Scientist: The target is Cystatin-B, with this sequence: MMCGAPSAAKPATAETQKLVDAVKAQLEEKENQKYSVFKAVSYKNQVVAGTNYFVKVDVGEENFLHLRVFESLPHENKPPVLAAYQTNKSRHDELAYF

The starting minibinder is: SSREERREQREHAREKIRNIREQGREKAQEYRDFQRNGRDASREEYREMRQAYRQFQRNAREQLRAYRKLLQ

Backbone model:
């Protein structure tokens, strides 16, 4: 939808970091790589039947990842899920909905 | 501790409520802008926009209810 332009990304918070830490192992398994640097930088969220978080993560050496993490409703008692991700992003690549 | 966990859960819930309300205002503005500036849109485009907006409202209401319950 043309009118659905994405809002500006917000600075990551401690809650953002907890969220990406919760899916870090899922990402490492998919990429067959360990990340010693894994710092959330910024995020956007999207209301669905739960919440999609789109998070820019600094993995060091000016290399960034964009993660889509799904958080279910609180009473569903499910851990966050790594739903999708993009690698080889730069600091200046804008977060998009994907 | 359970006190610390409950405090963190409540702070998370407050942040979620703020973010959902902010998105609600943004979506309402987008919908009004579409109605004002989309007068050449087809009937199908109008229906799709309205349905998307209604779906957002349902999802937002359910989330607000769930997180507000954690603050009671």
């Amino acid at each position: 939808m043309m009118c659905g332009a994405p809002s500006a990304a917000k600075p990551a918070t401690a809650e953002t970091q907890k969220l990406v830490d919760a899916v870090k192992a899922q990402l490492e398994e998919k990429e067959n790589q360990k990340y010693s640097v894994f710092k959330a930088v910024s995020y956007k969220n999207q209301v669905v039947a739960g919440t999609n978080y789109f998070v820019k993560v600094d993995v060091g050496e000016e290399n960034f990842l964009h993660l889509r993490v799904f958080e279910s409703l609180p009473h569903e008692n499910k851990p966050p899920v790594l739903a999708a991700y993009q690698t080889n992003k730069s600091r200046h690549d804008e977060l998009a909905y994907f | 501790s359970s006190r610390e966990e409950r405090r963190e859960q409540r702070e998370h819930a407050r942040e979620k409520i703020r973010n959902i309300r902010e998105q609600g205002r943004e979506k309402a503005q987008e919908y009004r802008d579409f109605q004002r500036n989309g007068r050449d849109a087809s009937r199908e485009e109008y229906r799709e926009m309205r349905q998307a907006y209604r779906q957002f409202q349902r999802n937002a209401r359910e989330q607000l209810r769930a997180y507000r319950k954690l603050l009671q």

All structures and binding effects discussed here are computed, not measured.

The first trial makes two edits to the starting binder, our baseline: His12Asn and Asn59Trp. What happens?

Colleague: The pair is predicted to weaken binding greatly. Binder His12, in helix 1, rests against target Glu15 and hydrogen-bonds to target Glu71, while Asn59, in helix 2, touches target Val48. The variant has no reliable binding pose, so neither edit can be singled out.

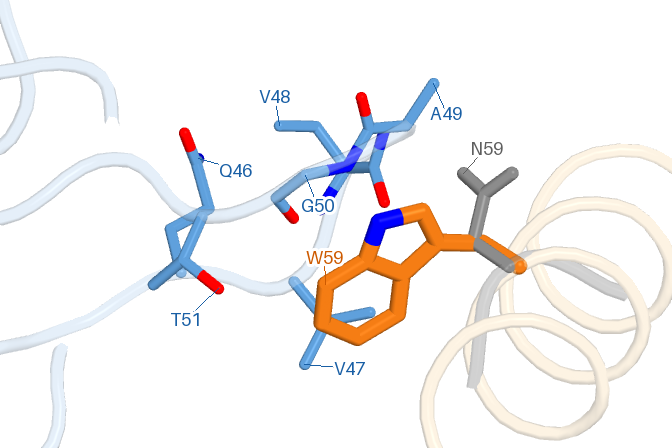
Asn59Trp is overlaid on the baseline pose near target Val47 and Val48, with the old side chain gray, the new one orange and target residues blue. These views use one predicted model apiece and draw its polar contacts as dashes; the text counts only contacts that most of the models share.

Scientist: What about Glu30Asp, in helix 1?

Colleague: Predicted binding is about the same, so the baseline stays. The shorter aspartate loses glutamate's contact with target Cys3, and binder Gln23 loses a hydrogen bond to the backbone of target Asn45. Neither contact seems essential.

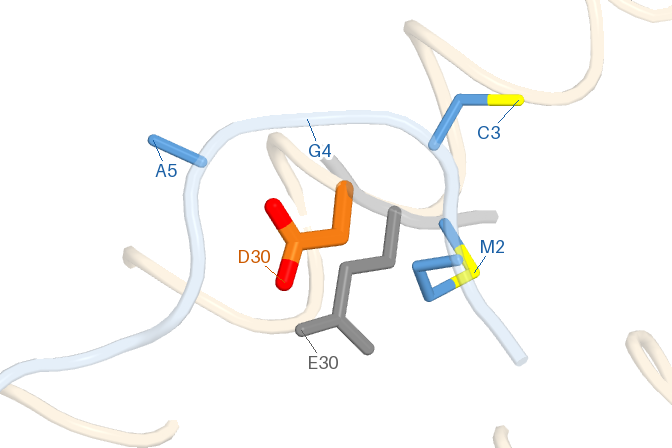
Glu30Asp is shown beside target Met2, Cys3, Gly4 and Ala5.

Scientist: And Met49Phe, in helix 2?

Colleague: It leaves predicted binding essentially unchanged and is not kept. Both side chains lie against target Cys3, which suggests that one hydrophobic group can stand in for the other.

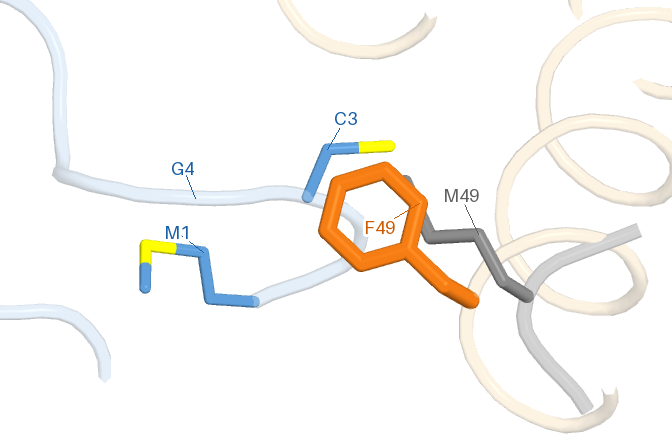
Met49Phe appears with target Met1, Cys3 and Gly4.

Scientist: How does Gln23His fare?

Colleague: It is predicted to weaken binding sharply. From helix 1, the glutamine hydrogen-bonds to the target backbone at Asn45 and Val47, and to the Asn45 side chain. With histidine, the binder cannot be placed with confidence. A rigid ring may be unable to reproduce the amide's bonding geometry.

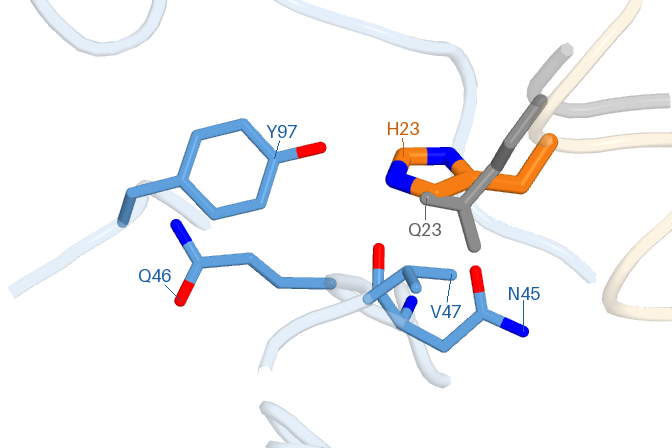
Gln23His is drawn with target Asn45, Gln46 and Val47.

Scientist: What do Glu8Leu in helix 1 and Gln63Ile in helix 2 do together?

Colleague: They are predicted to weaken binding. Leu8 cannot keep the glutamate's salt bridge to target Lys18. Ile63 touches target Val47 and Leu73, but lacks the glutamine's hydrogen bonds to target Thr51 and the backbone of Val48 and Gly50. Binder His12 and Gln23 also lose hydrogen bonds, and Asn19 switches from target Lys10 to Asn45. The lost polar contacts may explain the cost, which could come from either edit.

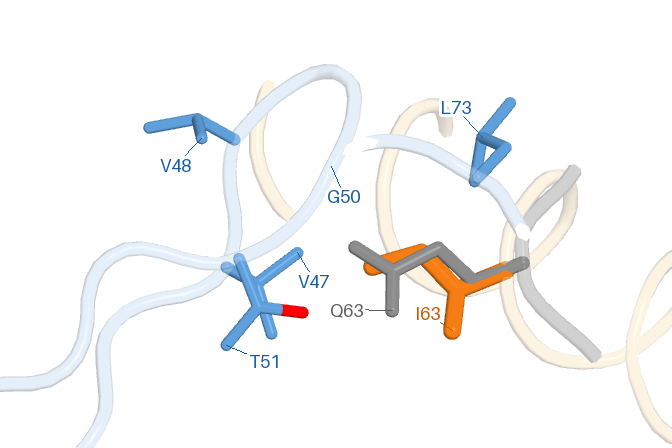
Gln63Ile is shown among target Val47, Val48, Gly50, Thr51 and Leu73.

Scientist: What about Met49Lys with Phe56Arg, both in helix 2?

Colleague: Binding is expected to weaken. The original residues sit against target Cys3 and Val47, respectively, and the variant has no dependable pose. Charged side chains probably suit these nonpolar partners poorly, though their separate effects are unknown.

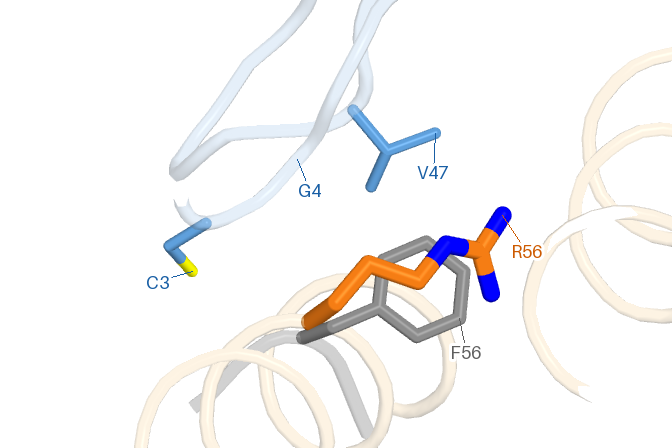
Phe56Arg appears beside target Cys3, Gly4 and Val47.

Scientist: And Lys16Ser in helix 1 with Gln63Tyr?

Colleague: This pair is also predicted to weaken binding. Binder Lys16 forms a salt bridge with target Glu71 and hydrogen-bonds to target Thr51 and Tyr53, whereas the short serine only grazes Tyr53. Binder Tyr63 meets target Val47 but gives up the glutamine's hydrogen bonds. Despite some new helix 1 contacts, binder Phe56 leaves target Val47, Gln23 loses hydrogen bonds, and binder Glu11 approaches the like-charged target Glu15.

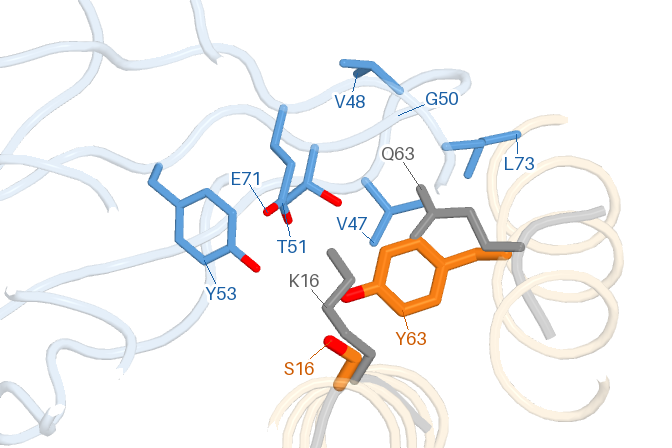
Gln63Tyr and Lys16Ser are shown with target Val47, Thr51, Tyr53 and Glu71.

Scientist: What does Tyr67Asn do, near the end of helix 2?

Colleague: It is predicted to weaken binding severely. The tyrosine lies against target Pro74, and no trustworthy pose emerges with asparagine. Aromatic rings pair well with proline, and a small amide probably cannot replace that surface.

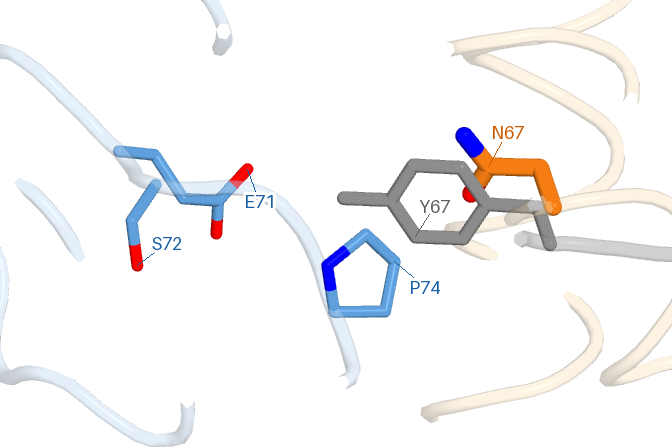
Tyr67Asn is drawn near target Glu71, Ser72 and Pro74.

Scientist: What about Asn59Trp by itself?

Colleague: Predicted binding weakens greatly, so the starting design remains the baseline. Asparagine fits against target Val48, while the tryptophan variant has no reliable pose, perhaps because the ring is too bulky. This edit could account for the first trial's result, although that does not show His12Asn to be harmless.

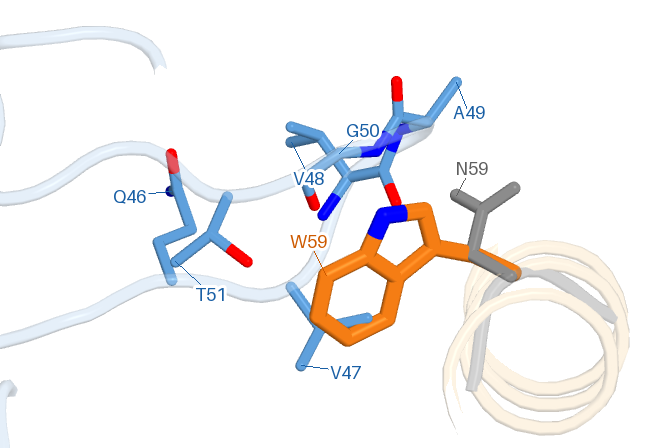
Asn59Trp is overlaid on the baseline pose beside target Gln46 through Thr51.

Scientist: How does Lys16Arg fare?

Colleague: It is predicted to strengthen binding and joins the baseline. Arginine keeps the salt bridge to target Glu71 and the hydrogen bond to target Tyr53. It loses the bond to target Thr51 but now also leans on Tyr53, plausibly because its flat, charged group suits an aromatic neighbor. Elsewhere, binder Glu15 gains contacts with target Thr13 and Glu15, while binder His12 and Gln23 each lose a hydrogen bond.

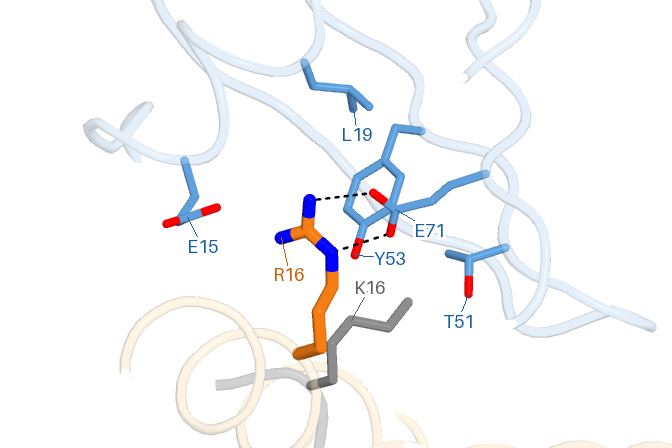
Lys16Arg is shown with target Thr51, Tyr53 and Glu71.

Scientist: What happens with Glu22Lys and Glu26Arg, both in helix 1?

Colleague: They are predicted to weaken binding greatly and are dropped. Binder Glu22 forms a salt bridge with target Lys10, and Glu26 touches target Ser7. With both charges reversed, the binder's placement becomes uncertain. Repulsion from Lys10 is a plausible cause, but neither edit is isolated.

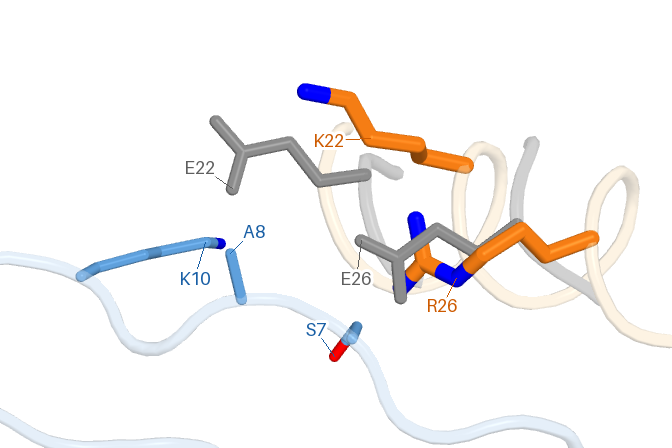
Glu22Lys and Glu26Arg appear with target Ser7, Ala8 and Lys10.

Scientist: And Lys27Val in helix 1 with Gln63Leu?

Colleague: Together they are predicted to strengthen binding, and both enter the baseline. Val27 keeps the lysine's contact with target Cys3 but not those with Gly4 and Ala5. Leu63 gives up the glutamine's hydrogen bonds and nestles against target Val47 and Gly50. At target Asn45, binder Asn19 gains a hydrogen bond as Gln23 loses one. Leucine may fit this nonpolar patch better than isoleucine or tyrosine, but each comes with a different partner edit, so that is uncertain.

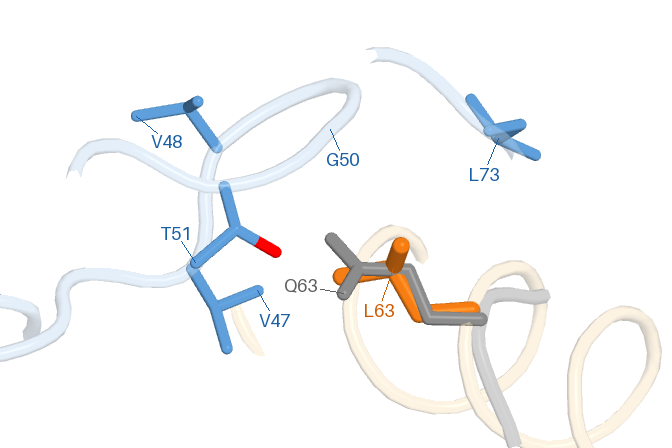
Gln63Leu is drawn among target Val47, Val48, Gly50, Thr51 and Leu73.

Scientist: What about Met49Phe with Ala52Glu, its neighbor in helix 2?

Colleague: Binding is expected to strengthen, and both edits carry forward. Phe49 contacts target Met1 and Cys3, where methionine meets Met2 and Cys3. Binder Ala52 only brushes this segment, whereas the longer glutamate hydrogen-bonds to the Cys3 backbone. Binder Gln23 and Val27 also gain contacts with target Gly4. Met49Phe alone is neutral on the starting design, which points to Glu52 or the combination, though the baseline differs.

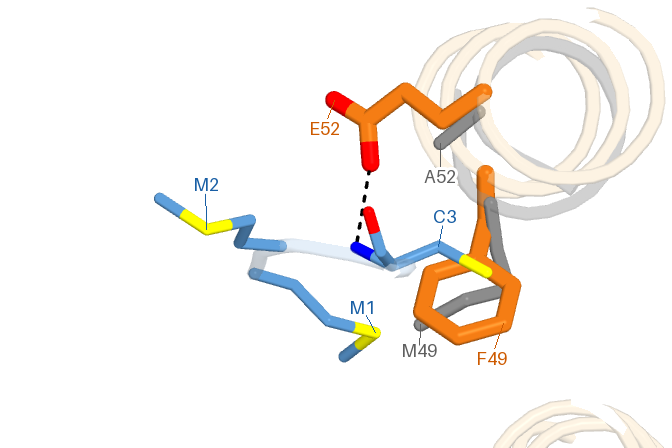
Met49Phe and Ala52Glu are shown beside target Met1, Met2 and Cys3.

Scientist: What do Ile20Val and Gln23Asn do in helix 1?

Colleague: Predicted binding hardly changes, so the baseline stands. Valine retains isoleucine's contact with target Val47. Asn23 keeps hydrogen bonds to the target backbone at Ala5 and Val47 but loses contact with Gly4 and Gln46, while binder Arg16, Asn19 and Leu63 gain contacts. Unlike histidine, asparagine preserves the amide, which may be why it is tolerated.

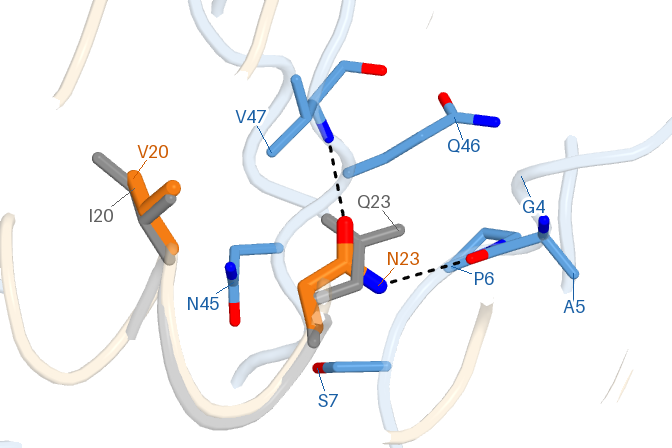
Gln23Asn and Ile20Val appear with target Gly4, Ala5, Gln46 and Val47.

Scientist: How about Phe56Leu?

Colleague: It is predicted to weaken binding greatly and is not kept. Leucine still touches target Val47 and adds Gly4. Binder Val27 loses target Gly4, and Leu63 gains target Leu73. These contacts do not explain so large an effect, though the aromatic ring's size or shape may matter.

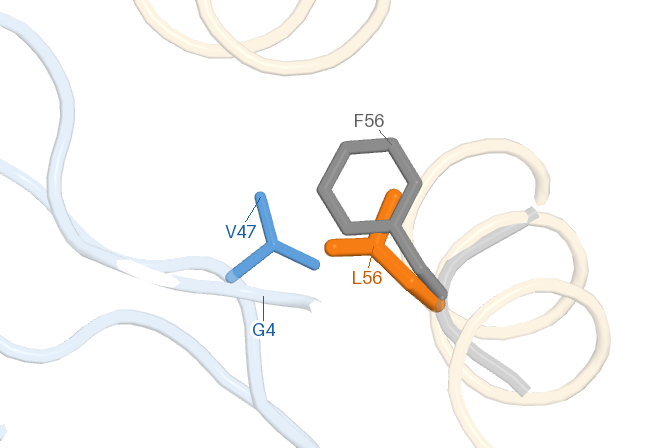
Phe56Leu is drawn beside target Gly4 and Val47.

Scientist: And Gln23Asn with Gln35Met, both in helix 1?

Colleague: Modelled binding stays about level, and neither edit is kept. Asn23 again bonds to the target backbone at Ala5 and Val47 without reaching Gly4, and binder Glu30 gains contacts with target Cys3 and Ala5. Position 35 makes no lasting target contact with either side chain.

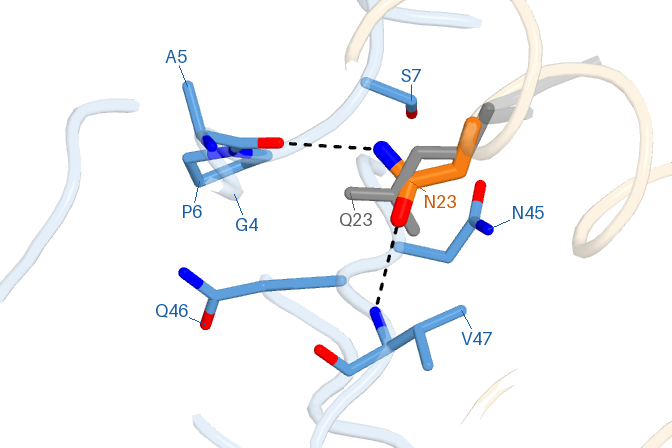
Gln23Asn is shown near target Gly4, Ala5, Gln46 and Val47.

Scientist: Which design is best overall?

Colleague: The one carrying Lys16Arg, Lys27Val, Met49Phe, Ala52Glu and Gln63Leu, which together are predicted to strengthen binding greatly over the start, with a confidently modelled interface. Its sequence is: SSREERREQREHARERIRNIREQGREVAQEYRDFQRNGRDASREEYREFRQEYRQFQRNARELLRAYRKLLQ

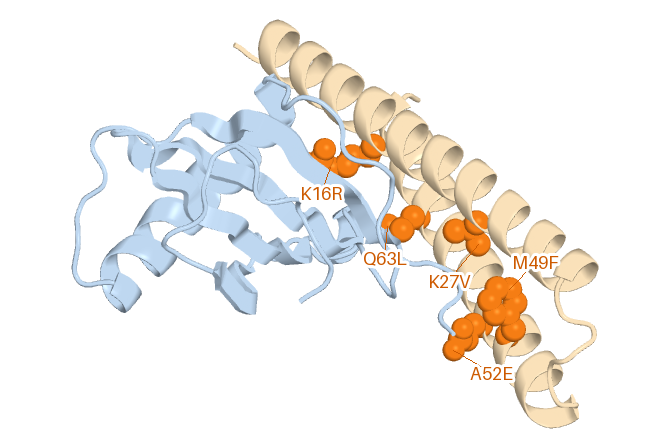
The final complex shows the target in pale blue and the binder in pale orange, with side chains that differ from the start as orange spheres.

Scientist: So what does this target want from a binder?

Colleague: The predictions favor nonpolar side chains around target Val47, supplied by binder Ile20, Phe56 and Leu63, and an aromatic ring at binder position 67 against target Pro74. They favor arginine at 16 for target Tyr53 and Glu71, and an amide at 23 for the target backbone. Along the target's N-terminal segment, they favor binder Phe49 together with the hydrogen-bonding Glu52. An acid at binder position 22 appears to suit target Lys10.

In the binder, they argue against tryptophan at 59, histidine at 23 and smaller replacements for the rings at 56 and 67. They also disfavor positive charges placed together at 22 and 26, or at 49 and 56.